# Reading a Binding Interface: A Minibinder for NADPH Azoreductase

The target, an NADPH azoreductase from Actinomycetes: MPTPPVILLLSGSLRSGSSNETVLRTAQAVAASEVRTVLYGGLAALPHFNPDDDTDPLPRPVAELRAAIDGADAVLVCTPEYAGTLPGAFKNLLDWTVGGTEICDKPTAWVNAAAPGRGQGAEATLRTVLGYTGADIVEPACVRISVDRNTVGPDGVITDPGAREQLGRVLGLLTGRAAEAGRG

The starting design, a 65-residue minibinder: MSRRDRRKLRQFRRYLRQLYRLYDASPPGSDNRAFLAIIIRRIQERMRKFVEEVEARERRDDRRR

Modelled complex:
């Protein structure tokens, strides 16, 4: 039996119950039984990035972040836009990836959970950083799924069948890309 | 060398090529060029340690014959 692919889910929001967390938990709910998803929980614990501290031994939360990325076959990001770009806490997470290799060539995509026409500044910054670190951006998997309060069920996941189908397709594109990389 | 080891070594080489490209494109004396020099040195060191670890593992496996 082949080992199931692992998709690491990164929320850019520290808020409990954010739309971004809702999208990622919906991805967990719709994931095929042969796919493992891991929701990263360490965002609040990361120290402020300082290249002087990117030495052995790493700060423990940084070591844990890099291990989580290393252990994943693909990464899915869902982040809000704060002040026209990425939240500071999430940009800080991304800064910590620059000194390691773990995200290089890693299939990566994002879901924009904002209302239509919103979130372009966060997307632009994501693209800049992921390009800088050499992540494998899976463009067809980068989509918008706007979250409306009326579309979230009592279990905290999106009920809209179209959105759920889109998330299933995103996960499939990521695992398919990861399978191509593993053969290579 | 395992398939996982080969993948990690490819990641090191690809990322170093990207970093060298960014470094060469950065103006001499810029903060970004200085930052990239630090990162390149760091990644080179991690790559050397990884290669040494792989080689040590291979020698242990050979002695078990």
């Amino acid at each position: 039996m082949p080992t199931p692919p692992v998709i690491l889910l990164l929320s850019g929001s520290l808020r409990s119950g954010s739309s971004n967390e809702t999208v990622l938990r919906t991805a967990q709910a719709v994931a095929a039984s042969e796919v493992r998803t891991v929701l990263y929980g360490g965002l609040a614990a990361l120290p402020h990035f300082n290249p002087d501290d990117d030495t052995d031994p790493l700060p423990r939360p940084v070591a844990e972040l890099r291990a989580a990325i290393d252990g994943a076959d693909a990464v899915l990001v869902c982040t809000p836009e704060y002040a026209g770009t990425l939240p500071g806490a999430f940009k800080n997470l991304l800064d910590w990836t620059v000194g390691g290799t773990e995200i290089c060539d890693k299939p990566t995509a994002w879901v924009n959970a904002a209302a239509p026409g919103r979130g372009q500044g966060a997307e632009a910054t994501l693209r800049t950083v992921l390009g800088y670190t050499g992540a494998d951006i899976v463009e067809p998997a980068c989509v918008r799924i706007s979250v409306d309060r009326n579309t979230v069920g009592p279990d905290g996941v999106i009920t809209d069948p179209g959105a759920r189908e889109q998330l299933g397709r995103v996960l499939g594109l990521l695992t398919g890309r990861a399978a191509e990389a593993g053969r290579g | 060398m395992s398939r996982r080891d080969r993948r990690k070594l490819r990641q090191f080489r690809r990322y170093l090529r990207q970093l060298y490209r960014l470094y060469d494109a950065s103006p001499p004396g810029s903060d970004n060029r200085a930052f990239l020099a630090i990162i390149i040195r760091r990644i080179q060191e991690r790559m050397r340690k990884f290669v040494e670890e792989v080689e040590a593992r291979e020698r242990r496996d050979d002695r078990r014959r």

The site centered on the target's Val98–Lys106 stretch, flanked by Gly131–Thr133, Asp70, and a segment from Phe49 to Asp56 rich in aspartates. The binder met it with two helices. Every structure and binding effect described here was computed, and none was measured. Each mutant was built on, and compared with, the best design so far, called the incumbent.

## 1. Positions 11, 18 and 22

Our model suggested that changing glutamine 11 to tryptophan, glutamine 18 to glutamate and leucine 22 to serine greatly hindered recognition of the target. In the incumbent, these first-helix residues all reached the target: Gln11 hydrogen-bonded to the backbone of Glu102 and Cys104, Gln18 to that of Gly131, and Leu22 rested on Tyr132. The mutant could not be placed reliably, so the cause remained unresolved.

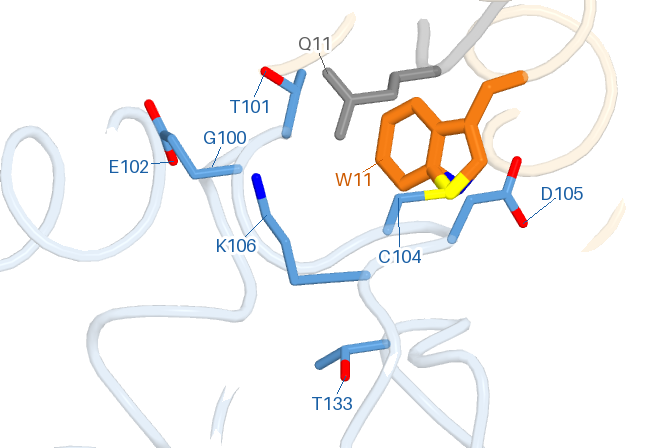
Glutamine 11 to tryptophan near the target's Glu102 and Cys104, with the old side chain gray, the new one orange and target residues blue. Dashes in these pictures mark polar contacts in a single prediction; some don't hold up in repeat predictions, and the text doesn't count them.

## 2. Position 35

With phenylalanine 35 changed to leucine, the binder was predicted to bind worse. On the second helix, the aromatic ring had spanned the target's Phe49, Pro51 and Val98, whereas leucine reached only Pro51. The smaller side chain probably left this hydrophobic patch underfilled.

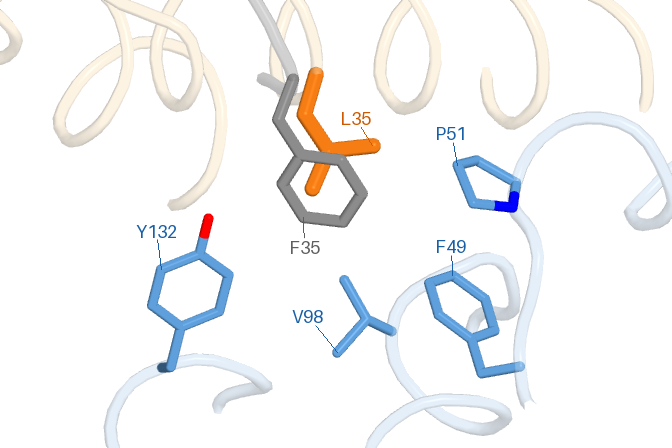
Phenylalanine 35 to leucine beside the target's Phe49, Pro51 and Val98.

## 3. Positions 4, 18 and 38

Incorporating arginine 4 to tyrosine, glutamine 18 to leucine and isoleucine 38 to arginine was expected to boost affinity. Tyr4 replaced a salt bridge to the target's Asp70 with a hydrogen bond and packing. Leu18 gave up the bond to the target's Gly131 and leaned on Thr133. Position 38, previously unengaged, now lay against the target's Pro51 and Asp52 and paired its positive charge with the latter. The binder's Lys8 also gained a hydrogen bond to the target's Thr101.

No single substitution could claim the credit. All three were carried forward in the new incumbent.

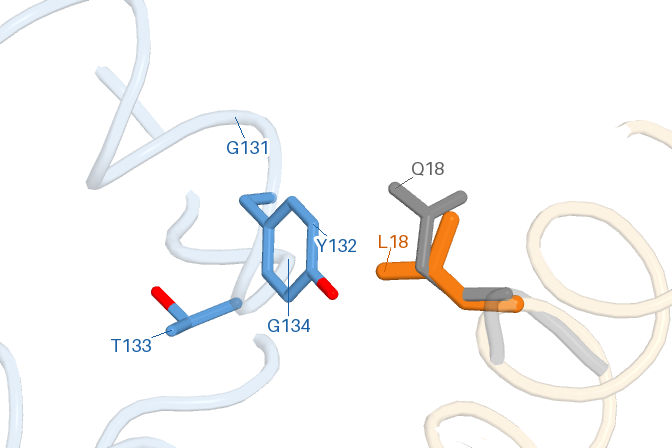
Glutamine 18 to leucine beside the target's Gly131 and Thr133.

## 4. Position 15

All told, the tyrosine 15 to phenylalanine mutant was predicted to bind more weakly. The ring still nestled among the target's Val98, Gly100, Thr101, Cys104 and Thr133, but without a hydroxyl it could not hydrogen-bond to the Val98 backbone. The binder's Leu18 also left the target's Thr133. Packing alone was apparently insufficient here.

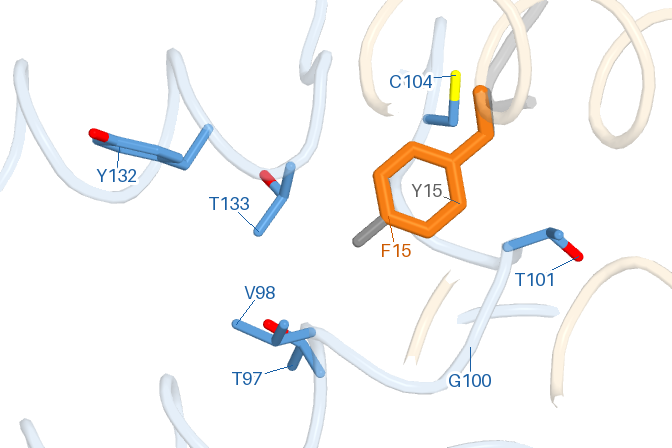
Tyrosine 15 to phenylalanine among the target's Val98, Thr101 and Cys104.

## 5. Position 24

Aspartate 24 to alanine was evaluated for its effect on binding, and the computed call was neutral. Neither side chain made lasting contact with the target. The binder's Arg42 shifted from the target's Thr55 and Asp56 toward Asp54 at no evident cost. The incumbent stayed.

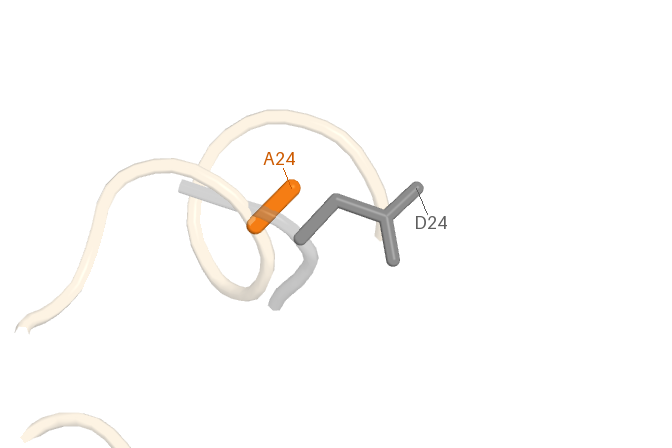
Aspartate 24 to alanine, with no target residue close enough to draw.

## 6. Position 52

Our model suggested that glutamate 52 to proline barely affected recognition. This binder position lay off the interface in both designs, and only minor packing shifts appeared elsewhere. Proline usually disrupts helices, but this one came after the second helix's contacting residues, which may explain the tolerance. It was not adopted.

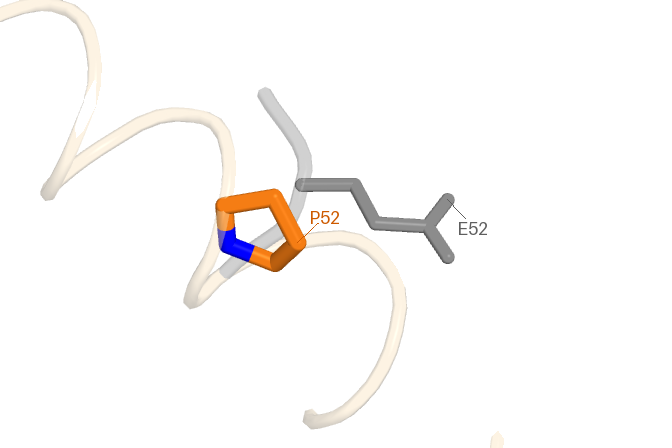
Glutamate 52 to proline, with no target residue within drawing range.

## 7. Positions 18, 35 and 39

Given leucine 18 to alanine, phenylalanine 35 to tyrosine and isoleucine 39 to phenylalanine, the binder was expected to bind far worse. Ala18 no longer reached the target's Thr133, Tyr35 lost the whole hydrophobic patch, and Phe39 kept Val98 but not Gly99. The binder's Arg38 also came away from the target's Pro51 and Asp52. Enlarging side chains on adjacent helical turns may have crowded this face, though the substitutions were not separated.

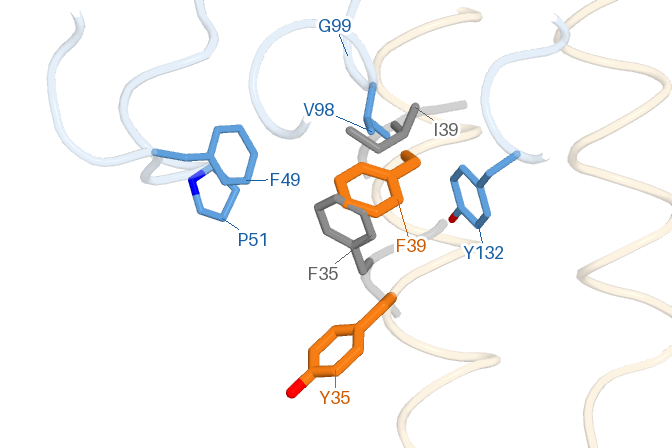
Phenylalanine 35 to tyrosine and isoleucine 39 to phenylalanine near the target's Phe49, Pro51 and Val98.

## 8. Positions 22, 42 and 43

Incorporating leucine 22 to phenylalanine, arginine 42 to proline and isoleucine 43 to serine sharply reduced predicted affinity. Phe22 still lay on the target's Tyr132. Pro42, however, forfeited arginine's contacts with the target's Asp54–Asp56 loop, including its salt bridges. Ser43 only grazed the target's Gly99, where isoleucine had covered Gly99–Thr101. Lost charge pairing, lost packing and a proline within the contacting helix could each have contributed.

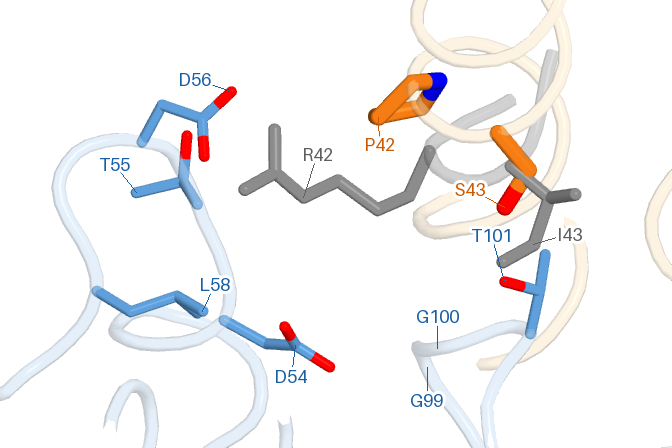
Arginine 42 to proline and isoleucine 43 to serine facing the target's Asp54, Asp56 and Gly99.

## 9. Position 3

Overall, the arginine 3 to alanine mutant was modelled as binding about as well as the incumbent, which stayed. A hydrogen bond to the backbone of the target's Gly182 disappeared. Such bonds near chain ends are often exposed to water and probably contribute little.

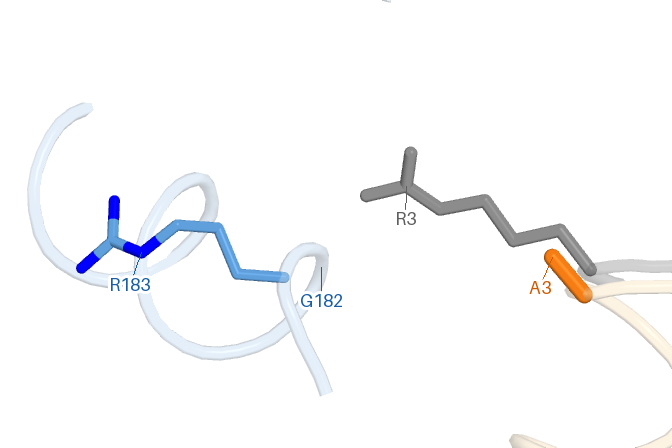
Arginine 3 to alanine near the target's Gly182 and Arg183.

## 10. Positions 3, 14 and 15

Arginine 3 to leucine, arginine 14 to glycine and tyrosine 15 to arginine were evaluated together, and the prediction was unfavorable. Leu3 lost the seemingly dispensable bond to the target's Gly182. Gly14 lost packing and a salt bridge with the target's Asp105, and glycine also tends to loosen helices. Arg15 hydrogen-bonded to the target's backbone at Val98, Gly100, Tyr132 and Thr133, but no longer packed against Val98 or Gly100. The added hydrogen bonds evidently did not offset the combined losses.

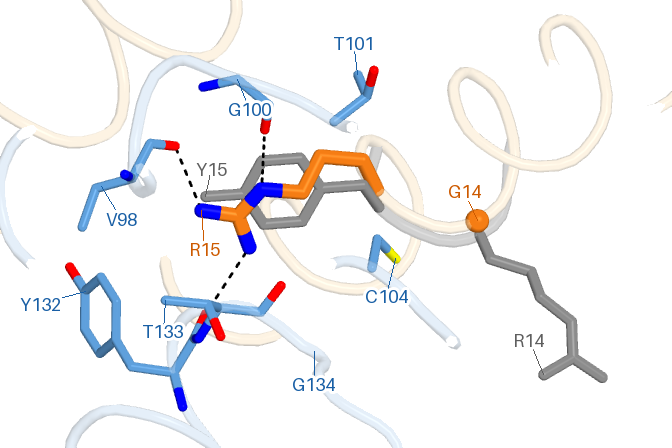
Tyrosine 15 to arginine and arginine 14 to glycine near the target's Val98, Cys104 and Thr133.

## 11. Position 36

Our model suggested that leucine 36 to isoleucine left recognition essentially unchanged. Leucine had rested on the target's Tyr132, while its isomer only brushed it, so close packing here seemed optional. The incumbent kept leucine.

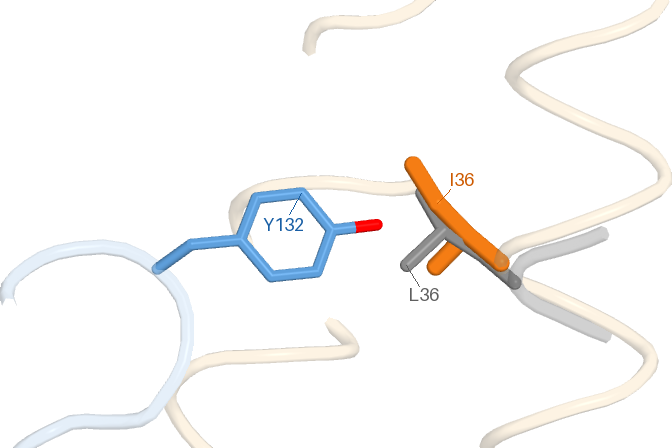
Leucine 36 to isoleucine beside the target's Tyr132.

## 12. Positions 3, 4 and 12

With arginine 3 changed to tyrosine, tyrosine 4 to asparagine and phenylalanine 12 to glutamine, the binder was predicted to bind much worse. Tyr3 kept the bond to the target's Gly182 and added packing, but Asn4 lost Asp70. Gln12 still touched the target's Thr101, now with a polar side chain. The binder's Lys8 and Arg46 lost their hydrogen bonds to the target's Thr101 and Gly99, respectively. Positions 4 and 12 were the likelier causes, since position 3 had tolerated alanine.

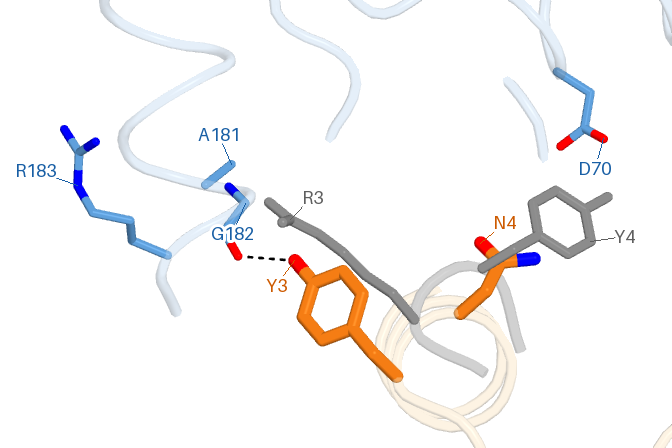
Arginine 3 to tyrosine and tyrosine 4 to asparagine near the target's Gly182 and Asp70.

## 13. Positions 4, 10 and 15

Incorporating tyrosine 4 to asparagine, arginine 10 to tryptophan and tyrosine 15 to leucine was expected to reduce affinity greatly. Asn4 again missed the target's Asp70, and Trp10 lost arginine's faint touch on Ala181. Of tyrosine's partners on the target, Leu15 retained only Thr101. The binder's Lys8 also let go of the target's Asp70 and Thr101. Removing both tyrosines plausibly loosened the first helix's hold.

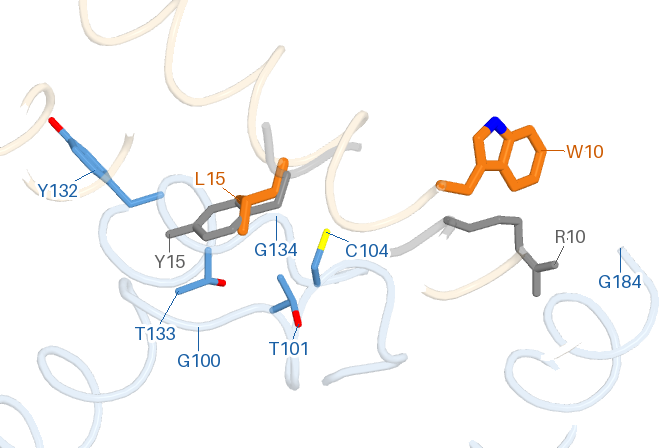
Tyrosine 15 to leucine and arginine 10 to tryptophan, with the target's Thr101, Cys104 and Gly184.

## 14. Position 22

On balance, the leucine 22 to phenylalanine mutant showed no clear change in predicted binding and was not retained. The ring packed against the target's Tyr132 as leucine had, while the binder's Leu18 slipped off Thr133. This pointed to positions 42 and 43 as the source of mutant 8's decline.

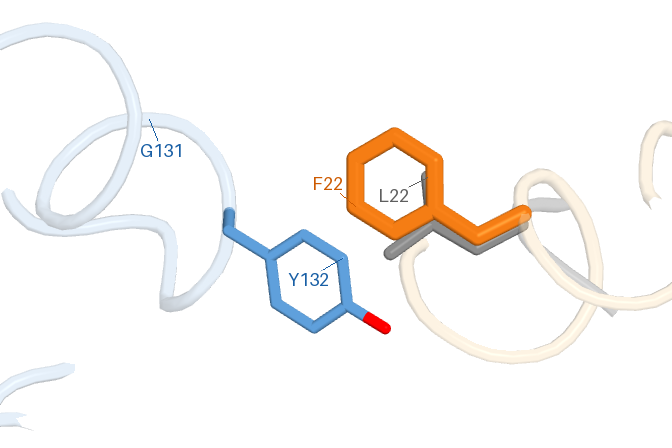
Leucine 22 to phenylalanine beside the target's Gly131 and Tyr132.

## 15. Position 22

Leucine 22 to asparagine was evaluated next, and the computed call was neutral. The small polar side chain scarcely reached the target's Tyr132. As at position 36, thinner packing on that ring appeared to cost little. The incumbent stayed.

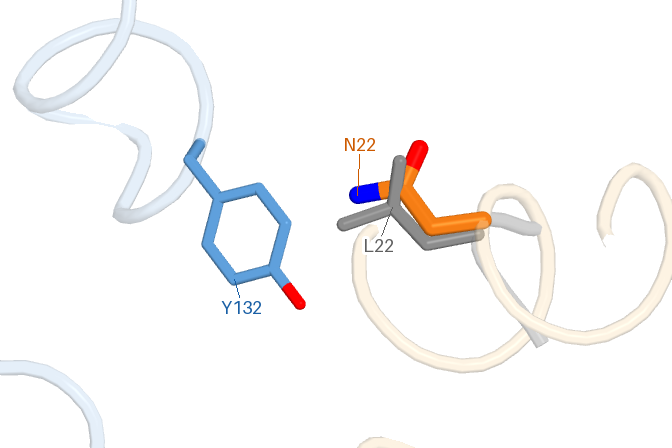
Leucine 22 to asparagine beside the target's Tyr132.

## 16. Position 4

Our model suggested that tyrosine 4 to methionine hindered recognition. Methionine preserved neither the hydrogen bond nor the packing with the target's Asp70. Farther away, the binder's Tyr15 stopped packing on the target's Val98, as did Arg38 on Asp52. Consistent with both Asn4 mutants, this implied that tyrosine's reach and hydroxyl helped seat the binder.

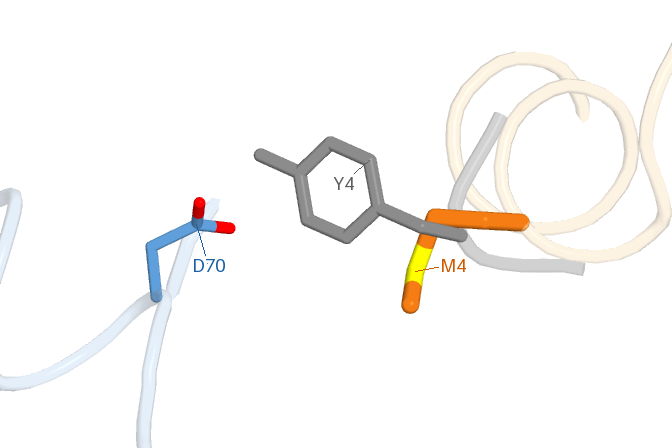
Tyrosine 4 to methionine beside the target's Asp70.

## 17. Positions 7, 8 and 42

Given arginine 7 to glutamate, lysine 8 to tyrosine and arginine 42 to lysine, the binder was expected to bind far worse. Glutamate might have suited the target's nearby Lys106 better than arginine did. However, Lys8 had held the target's Asp70 and Thr101, and Arg42 its Asp54–Asp56 loop. No dependable complex emerged, so the new contacts could not be read or the blame assigned.

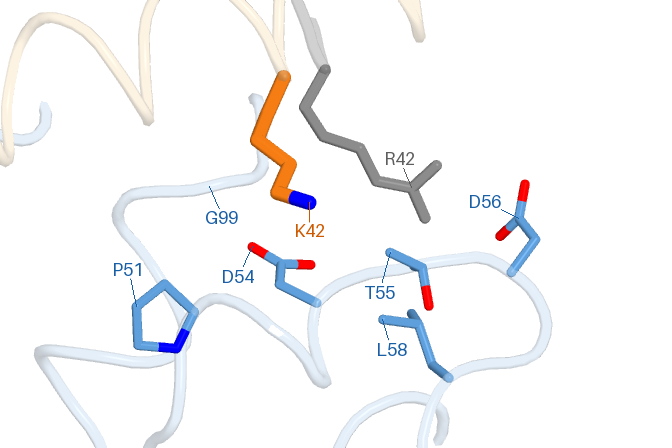
Arginine 42 to lysine near the target's Asp54, Thr55 and Asp56.

## 18. Position 46

Incorporating arginine 46 to glutamine boosted predicted affinity. Arginine had formed a salt bridge with the target's Asp54 but also sat near its like-charged Arg66. Glutamine shed both interactions and kept the hydrogen bond to the target's Gly99 backbone. The binder's Arg42 gained packing on the target's Asp54, while Arg38 lost packing on Asp52. Relief of repulsion probably outweighed the lost salt bridge, and this mutant became the incumbent.

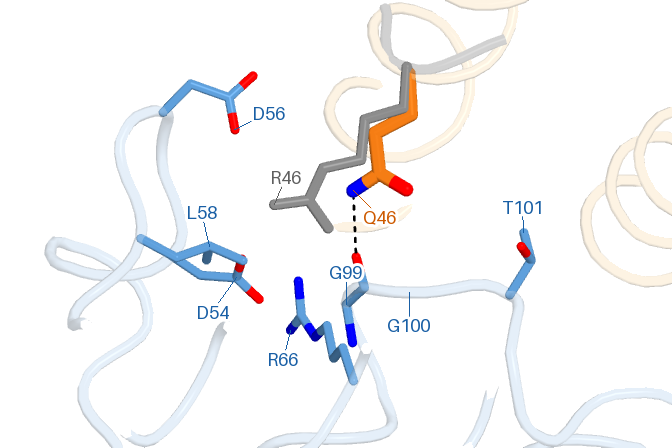
Arginine 46 to glutamine among the target's Asp54, Arg66 and Gly99.

## The best design and what the target asks for

Mutant 18 was the best overall, carrying Tyr4, Leu18, Arg38 and Gln46. It was predicted to bind far better than the starting design, with a confidently modelled interface.

Its sequence: MSRYDRRKLRQFRRYLRLLYRLYDASPPGSDNRAFLARIIRRIQEQMRKFVEEVEARERRDDRRR

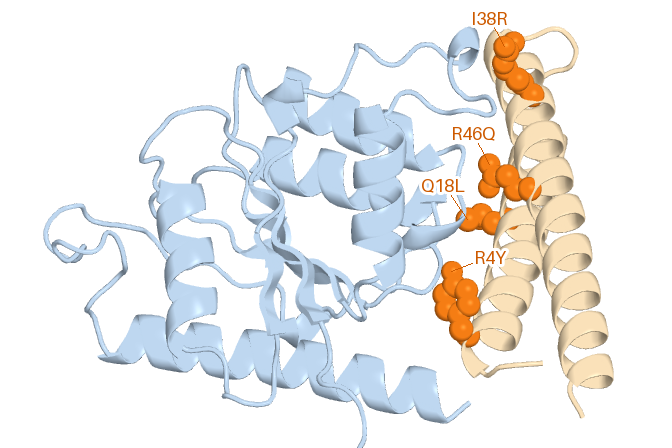
The final complex, with the target pale blue, the binder pale orange and side chains differing from the start as orange spheres.

Single substitutions gave the clearest guidance. The predictions favored tyrosine at binder positions 4 and 15, combining packing with hydrogen bonds to the target's Asp70 and Val98 backbone, respectively. They favored phenylalanine at 35 for the target's Phe49, Pro51 and Val98, and a neutral hydrogen-bond donor at 46 for its Gly99 backbone.

Combined substitutions gave more tentative support to the binder's Lys8, Arg14, Arg38 and Arg42 opposite the target's aspartates. The same held for the binder's Gln11 against the target's backbone, and for hydrophobic Phe12, Ile39 and Ile43 over the target's Val98–Thr101 stretch. Binder positions 3, 22, 24, 36 and 52 tolerated the single changes tried, and Leu18 had no steady contact in the final model.

The predictions argued against removing either anchoring tyrosine's hydrogen bond, shrinking Phe35, or keeping a positive charge at position 46 beside the target's Arg66. Less certainly, they warned against enlarging positions 35 and 39 together or placing proline within the contacting part of the second helix.